User: The target is a rhodanese domain-containing protein from Chryseobacterium.

Target sequence: MRNQIWGFIFVTSALLSACKTSTTATAQNNALPNIKEVVNSNDVTLVDVRVPEQYKEGTAKNAINIPLADIQSNIGSLKGKKVVVFCNKGIQADQAVQILKKNGVDVYDGTSWKNVKAIQEENAAPK

Starting binder sequence: SDREMLRFLRELRPFLKNMPERELYRFTKQNPLFMNSLYRFYEREYKRAKGDGEREEVIREILEELKEIQDFF

Backbone model:
């Protein structure tokens, strides 16, 4: 036996279909601060959170090394700065972001040192 | 013991290398602070083991394995 609930569901489904056919291009994100602009700004502090031996083998230009285990004790030196953190795969950087944001640091997630270096190289490439 | 840690790390590294990417991501989202802190701990132990030839060598190998494992994080 049909009941009132089944009839109500059918009517609402038709209305939702009509609404969805008209929504395809209304969202235009205004510019979010993009990581490329932050990485290349004059006042950025680039922080490689990998272990020192990996940092010494290669990192993004002008990056300092504050290993993830030392981030908590180095919050004071990072306060008031625009900070980008990065590592190998982004997993360590994610945790550094959580620690630094909790403590009021203006921090951005650079994901990997290779990503940050590629951004720097793209900006420096002549056309 | 240090040798037991070395054996564990030598088994862990190829296990992570052969893991499918989605499973590797799930595994590495565990505590990356712990892995970074473990490296720092053995760096200090390496300094203390200078002149103790066998222990110094085992810790050097531990540090090398930990460095390779950190690449997954």
């Amino acid at each position: 036996m049909r009941n009132q609930i089944w009839g109500f569901i059918f009517v609402t489904s038709a209305l939702l279909s009509a609404c969805k056919t008209s929504t395809t291009a209304t969202a235009q994100n205004n510019a979010l601060p993009n990581i490329k602009e932050v990485v290349n700004s004059n006042d950025v502090t680039l922080v490689d959170v990998r272990v020192p031996e990996q940092y010494k083998e290669g990192t993004a230009k002008n990056a300092i090394n504050i290993p993830l285990a030392d981030i908590q004790s180095n919050i004071g030196s990072l306060k008031g700065k625009k900070v980008v953190v990065f590592c190998n795969k982004g997993i360590q950087a994610d945790q550094a972001v959580q620690i630094l944001k909790k403590n009021g640091v203006d921090v951005y997630d650079g994901t990997s040192w290779k990503n940050v270096k590629a951004i720097q190289e793209e900006n420096a490439a002549p056309k | 013991s240090d040798r037991e840690m070395l054996r564990f790390l030598r088994e862990l590294r190829p296990f992570l290398k052969n893991m499918p990417e989605r499973e590797l991501y799930r595994f590495t989202k565990q505590n990356p602070l712990f892995m970074n802190s473990l490296y720092r701990f053995y760096e200090r132990e390496y300094k203390r083991a200078k002149g103790d030839g066998e222990r110094e060598e085992v810790i050097r190998e531990i540090l090398e394995e930990l460095k390779e494992i950190q690449d997954f994080f």

Expert: All structures and binding effects discussed here are computed, not measured.

User: What does Asp71Ser, in the binder's third helix, do?

Expert: Predicted affinity rises, and this mutant becomes the template. Asp71 hydrogen-bonds to the target's Gln54, whereas serine only grazes Gln54, Asn88 and Lys89. Binder Thr28 gains a hydrogen bond to target Gln95, while binder Asn36 loses one to the Ala69 backbone. Removing negative charge near the target's Glu53 and Glu57 may help.

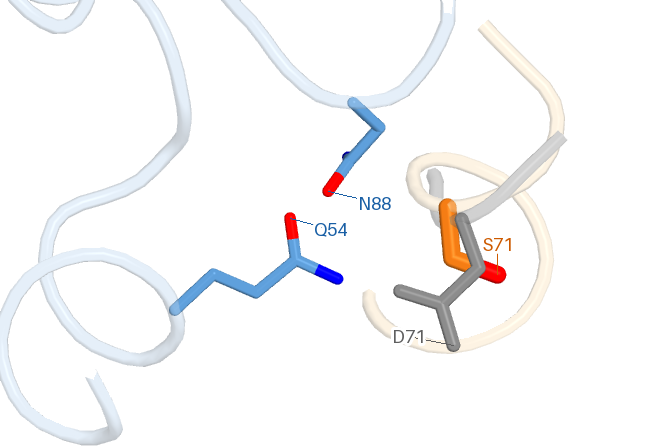
Asp71Ser beside target Gln54 and Asn88, with the old side chain gray, the new one orange and target residues blue. In every panel, a dashed line is a polar contact in that particular model; a bond that most other predictions lack is treated as absent in the text.

User: And Glu21Asp, in the second helix?

Expert: This edit is computed to be favorable and is kept. Glu21 brushes the target's Ile91, while the shorter aspartate makes no lasting contact. The binder shifts, so its Pro32 settles against target Ile91, Gln92 and Gln95 as its Tyr25 leaves Ile91 and Asp94. The benefit is probably indirect.

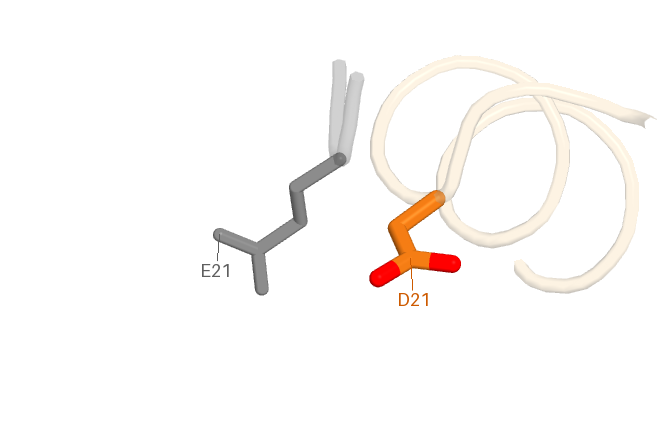
Glu21Asp, with the old binder laid onto the new pose and no target residue close enough to draw.

User: What about Glu11Arg with Phe73Ile?

Expert: Predicted affinity falls sharply, so the template stands. Glu11, in the first helix, has no regular target contact. Phe73, the binder's last residue, rests on target Ile91 and forms backbone hydrogen bonds with Lys89 and Ile91. The mutant cannot be placed reliably, and either the charge reversal or the lost ring could be responsible.

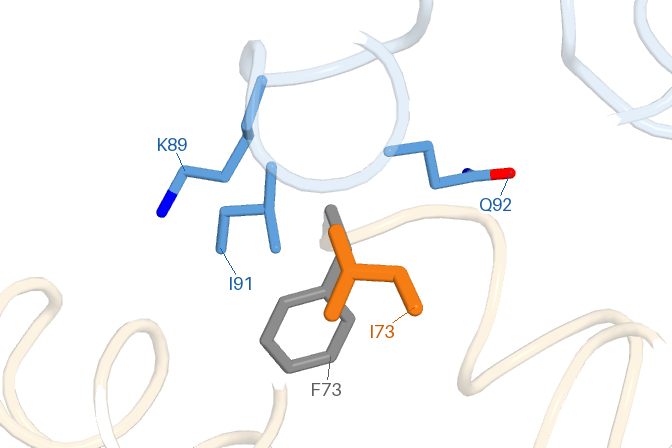
Phe73Ile with target Lys89, Ile91 and Gln92.

User: How do Phe34Tyr and Arg40Lys fare in the second helix?

Expert: The pair is computed to be unfavorable and is dropped. Neither ring at position 34 holds a target contact. Lysine keeps Arg40's salt bridge to the target's Asp70 but loses its packing on Pro52 and Pro67, and the pose moves. Arginine may offer more than charge here, though the edits cannot be separated.

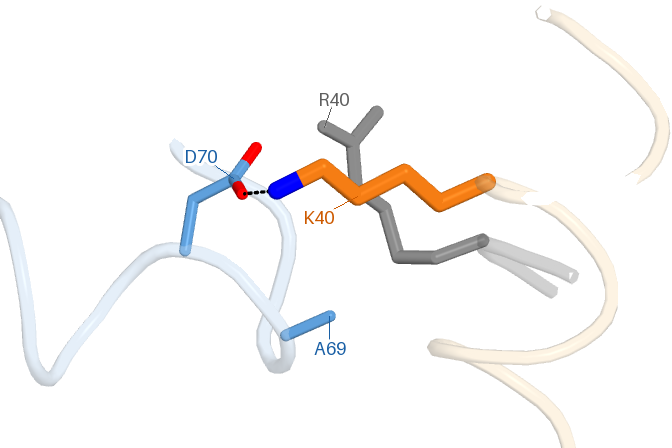
Arg40Lys near target Ala69 and Asp70, with the old binder laid onto the new pose.

User: What happens with Pro32Ala and Asn36Ser in that same helix?

Expert: Predicted affinity rises substantially, making this the template. Alanine only skims the target's Ile91, Gln92 and Gln95, where proline packs. Serine keeps Asn36's hydrogen bond to the target's Ala69 backbone but gives up those to Val49 and Gln92. In the shifted pose, binder Thr28 packs on Ile91 and binder Arg40 also bonds to the Ala69 backbone. Replacing proline may steady the helix, and smaller side chains may seat it better, but neither edit can take the credit alone.

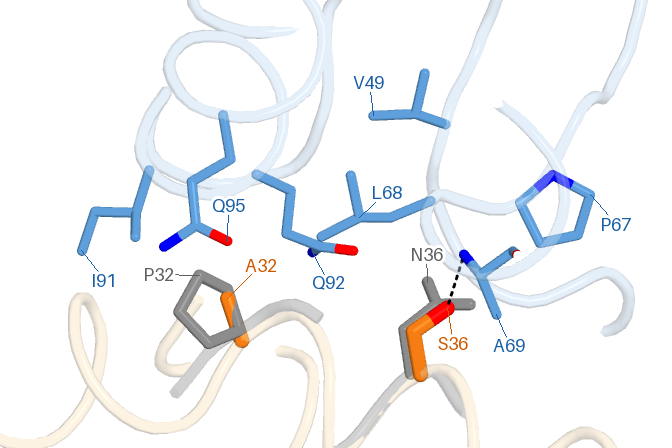
Pro32Ala and Asn36Ser with target Val49, Pro67, Leu68, Ala69, Ile91, Gln92 and Gln95.

User: And Lys67Ile, in the third helix?

Expert: Predicted affinity falls, and lysine stays. Lys67 lies along the target's Glu53, Gln54 and Glu57, forming a salt bridge with Glu57 and a backbone hydrogen bond to Gln54. Isoleucine retains only the packing on Glu53. This acidic patch appears to suit a long, positive side chain.

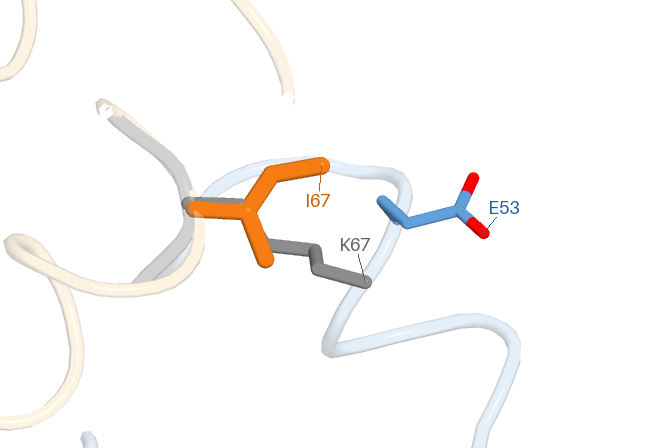
Lys67Ile beside target Glu53, with the old binder laid onto the new pose.

User: What do Asp2Glu and Gln70Leu do together?

Expert: They are computed to be favorable, and both enter the template. Position 2, in the first helix, stays clear of the target. In the third helix, leucine loses glutamine's hydrogen bond to target Gln92 but keeps the packing on Val51 and the backbone bond to Asn88. A nonpolar neighbor plausibly suits Val51, though the pose also shifts and neither edit is tested alone.

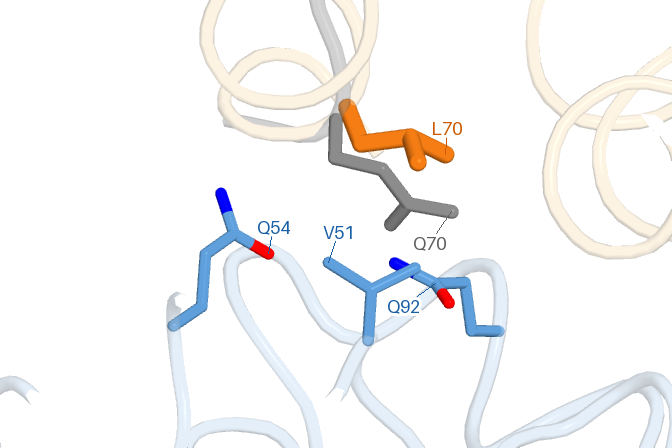
Gln70Leu with target Val51, Gln54 and Gln92, the old binder laid onto the new pose.

User: How about Leu33Tyr with Glu43Asp?

Expert: Predicted affinity falls steeply, and both are discarded. From the second helix, Leu33 packs against the target's Leu68 and Glu43 against its Pro52. The mutant has no dependable binding position. Tyrosine could crowd the leucine pairing, or aspartate could be too short to reach the proline.

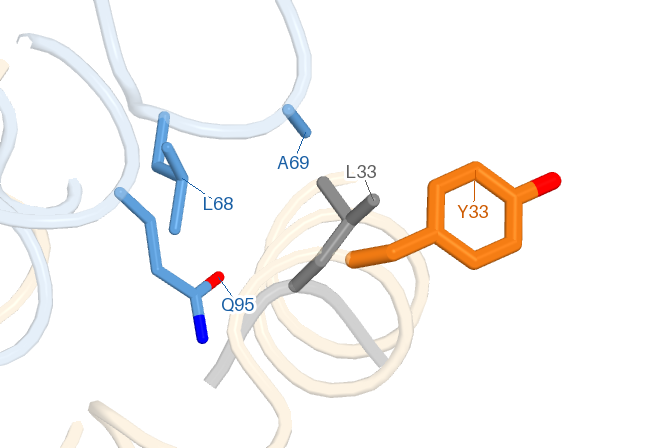
Leu33Tyr near target Leu68, Ala69 and Gln95, with the mutant laid onto the template's pose.

User: And Phe15His with Leu70Met?

Expert: This combination is computed to be strongly unfavorable and is set aside. Phe15, in the first helix, only grazes the target's Trp6, while Leu70 sits on its Val51. How the mutant docks is uncertain. Methionine is still nonpolar, so polar histidine is arguably the more disruptive change.

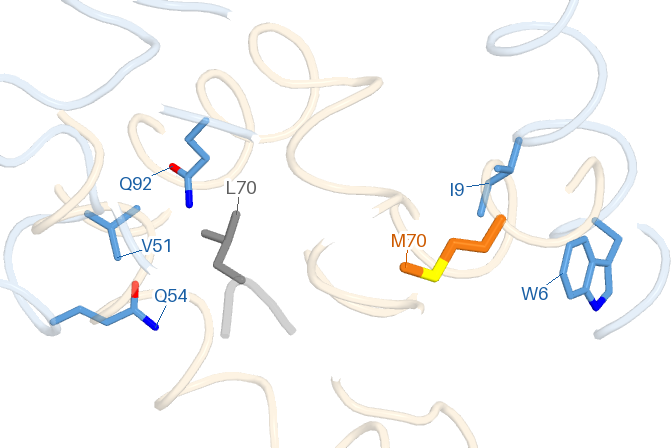
Leu70Met near target Trp6, Ile9, Val51, Gln54 and Gln92, with the mutant laid onto the template's pose.

User: What if Phe15His is paired with Arg7Met?

Expert: Again predicted affinity falls a long way, and the template is unchanged. Arg7, also in the first helix, has no steady partner on the target, and no trustworthy pose emerges. Sharing Phe15His with the previous mutant makes that edit a suspect, perhaps through the binder's own packing, but it is never isolated.

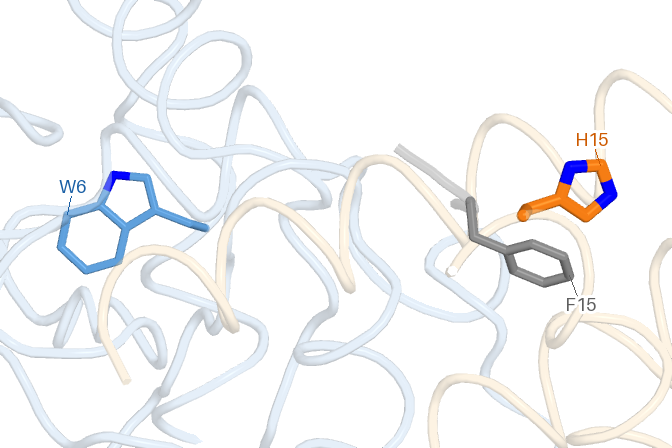
Phe15His beside target Trp6.

User: What do Glu11Tyr and Lys17Glu do in the first helix?

Expert: They are computed to be highly unfavorable and are not kept. Neither original residue touches the target consistently, yet the mutant has no reliable placement. The contacts do not explain this.

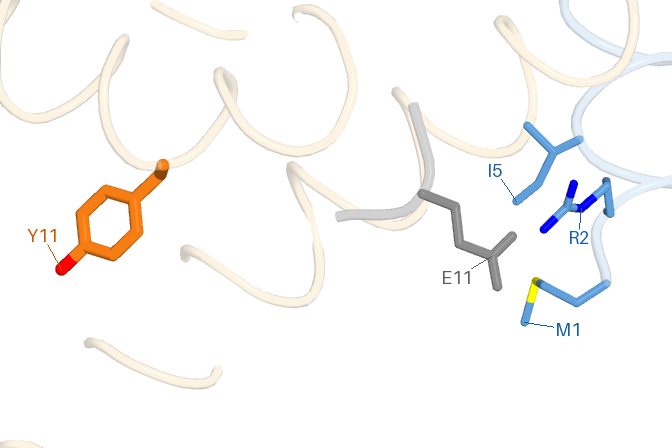
Glu11Tyr near target Met1, Arg2 and Ile5, with the mutant laid onto the template's pose.

User: And Ser36Thr alone?

Expert: Predicted affinity falls, so serine remains. Ser36 packs on the target's Leu68 and Ala69 and hydrogen-bonds to the Ala69 backbone. Threonine keeps only the Leu68 contact, and binder Tyr39 and Glu43 come off target Pro52. Its branched side chain may fit poorly here.

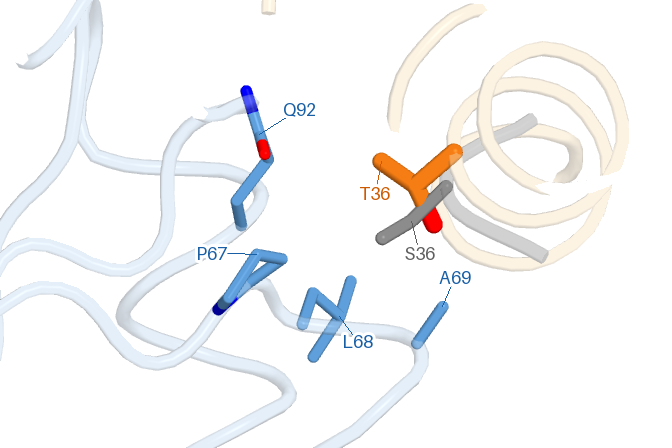
Ser36Thr with target Pro67, Leu68, Ala69 and Gln92.

User: What about Gln30Lys with Leu70Gln?

Expert: The pair is computed to be very unfavorable and is dropped. Gln30, in the second helix, rests on the target's Ser13, and Leu70 on its Val51. The mutant yields no convincing pose. Earlier templates dock with Gln70, which casts some suspicion on the new lysine, although reversing the leucine edit may also cost something.

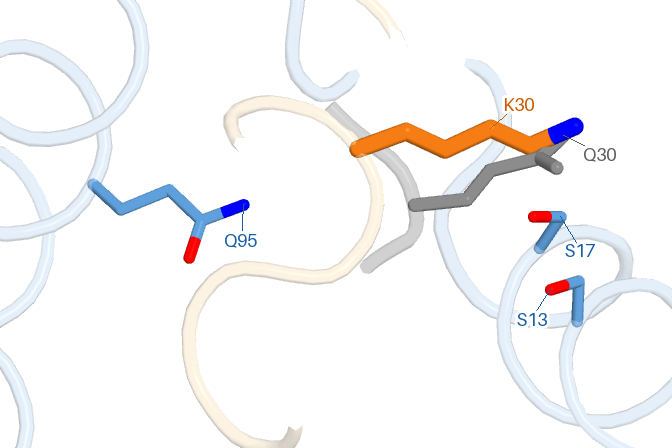
Gln30Lys near target Ser13, Ser17 and Gln95, with the mutant laid onto the template's pose.

User: How does Ser36Ala compare with the template?

Expert: Predicted affinity is essentially unchanged, and the template keeps serine. Like threonine, alanine holds onto target Leu68 while the Ala69 hydrogen bond and the binder's packing on Pro52 disappear. Those losses therefore seem tolerable, suggesting that threonine's bulk or branching is its real drawback.

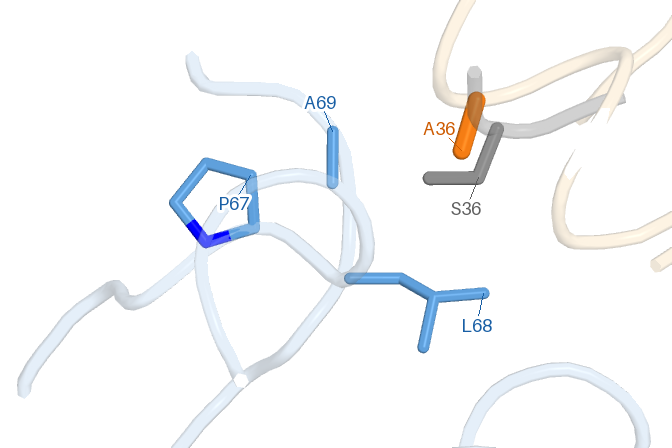
Ser36Ala with target Pro67, Leu68 and Ala69.

User: And Phe34Trp with Phe73Leu?

Expert: Predicted affinity falls heavily, and neither is kept. Tryptophan loses Phe34's faint contact with the target's Phe8. Leu73 extends the backbone bonding across the target's Lys89 to Gln92, but binder Thr28 leaves Ile91 and binder Glu64 approaches the like-charged Glu53. Either edit could drive this rearrangement, which the added bonds apparently cannot offset.

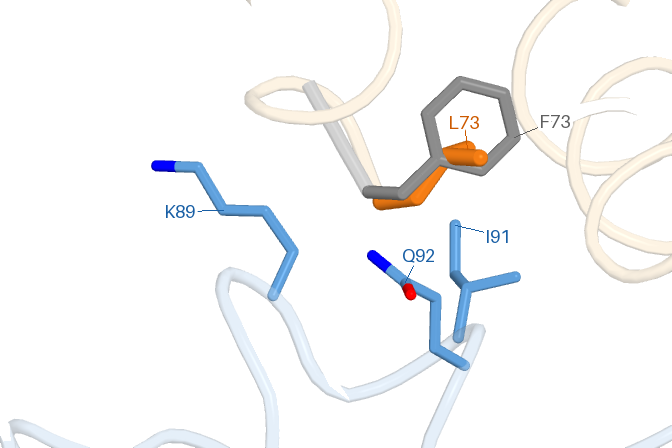
Phe73Leu with target Lys89, Ile91 and Gln92.

User: What does Phe8Met do in the first helix?

Expert: It is computed to be about neutral, so phenylalanine stays. The ring packs on the target's Ile5 and Ile9, whereas methionine lies against its Trp6. This hydrophobic surface seems to accept either nonpolar side chain.

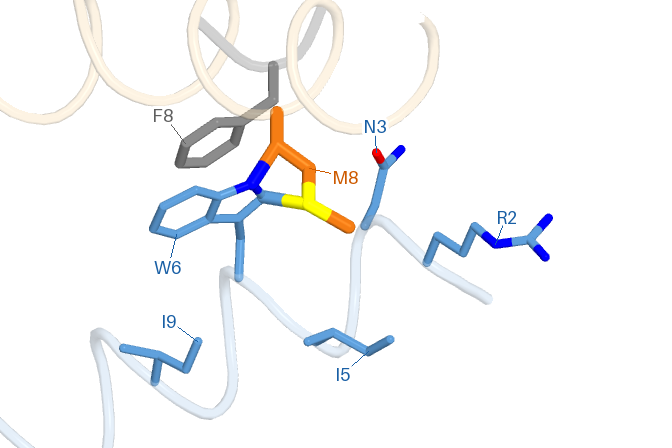
Phe8Met with target Arg2, Asn3, Ile5, Trp6 and Ile9.

User: And Arg40Trp with Phe73Ile?

Expert: Together they are computed to be markedly unfavorable and are left out. Tryptophan replaces the salt bridge to target Asp70 with a hydrogen bond and loses the bond to the Ala69 backbone. Ile73 adds backbone bonds much as leucine does, but the binder shifts, leaving target Pro52 and bringing its own Glu64 near Glu53. The lost charge and the lost ring are both plausible causes.

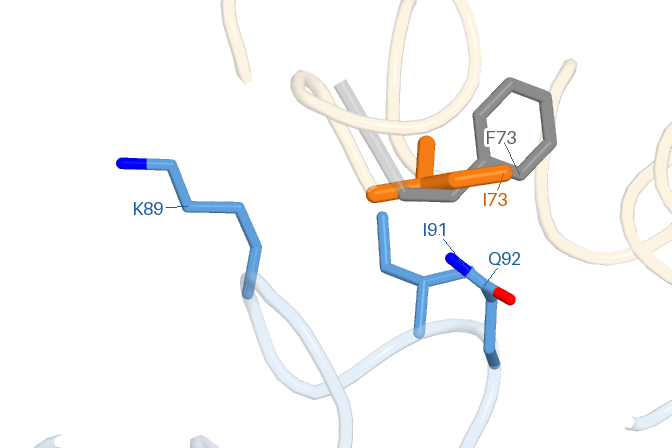
Phe73Ile with target Lys89, Ile91 and Gln92, the old binder laid onto the new pose.

User: Which design comes out best?

Expert: The template carrying Asp2Glu, Glu21Asp, Pro32Ala, Asn36Ser, Gln70Leu and Asp71Ser. Its predicted affinity is far above the starting binder's, and its interface is modelled with confidence.

Final sequence: SEREMLRFLRELRPFLKNMPDRELYRFTKQNALFMSSLYRFYEREYKRAKGDGEREEVIREILEELKEILSFF

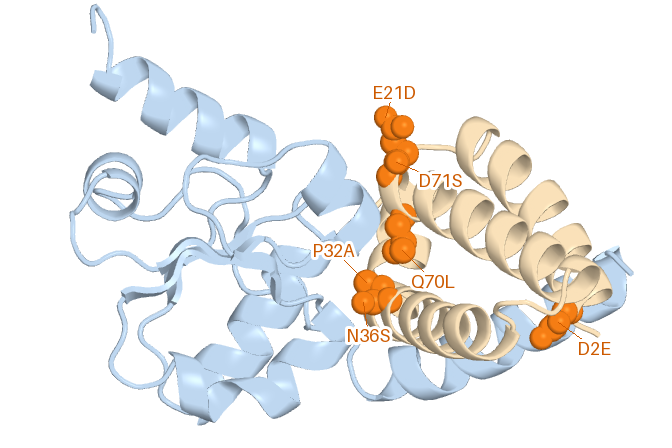
The final complex, with the target pale blue, the binder pale orange and side chains that differ from the start as orange spheres.

User: What does this target want from a binder?

Expert: The predictions favor nonpolar packing flanked by positive charges. In the binder's second helix, Tyr25 and Thr28 cover target Ile91, Leu33 meets Leu68, and Tyr39 and Glu43 lie on Pro52. Binder Leu70 sits on target Val51, and position 8 takes phenylalanine or methionine against the target's hydrophobic first helix.

Long, positive side chains are favored at binder Lys67, facing target Glu57, and probably at Arg40, facing Asp70. Small ones are favored elsewhere: serine or alanine at 36, serine at 71 and, judging from a paired edit, alanine at 32. The binder's terminal Phe73 bonds through its backbone to target Lys89 and Ile91.

The predictions argue against threonine at 36, isoleucine at 67 and, more tentatively, acidic residues near the target's Glu53. Binder Glu11, Phe15, Phe34 and Phe73 are safest left alone, since every mutant altering them has lower predicted affinity, though always alongside another edit.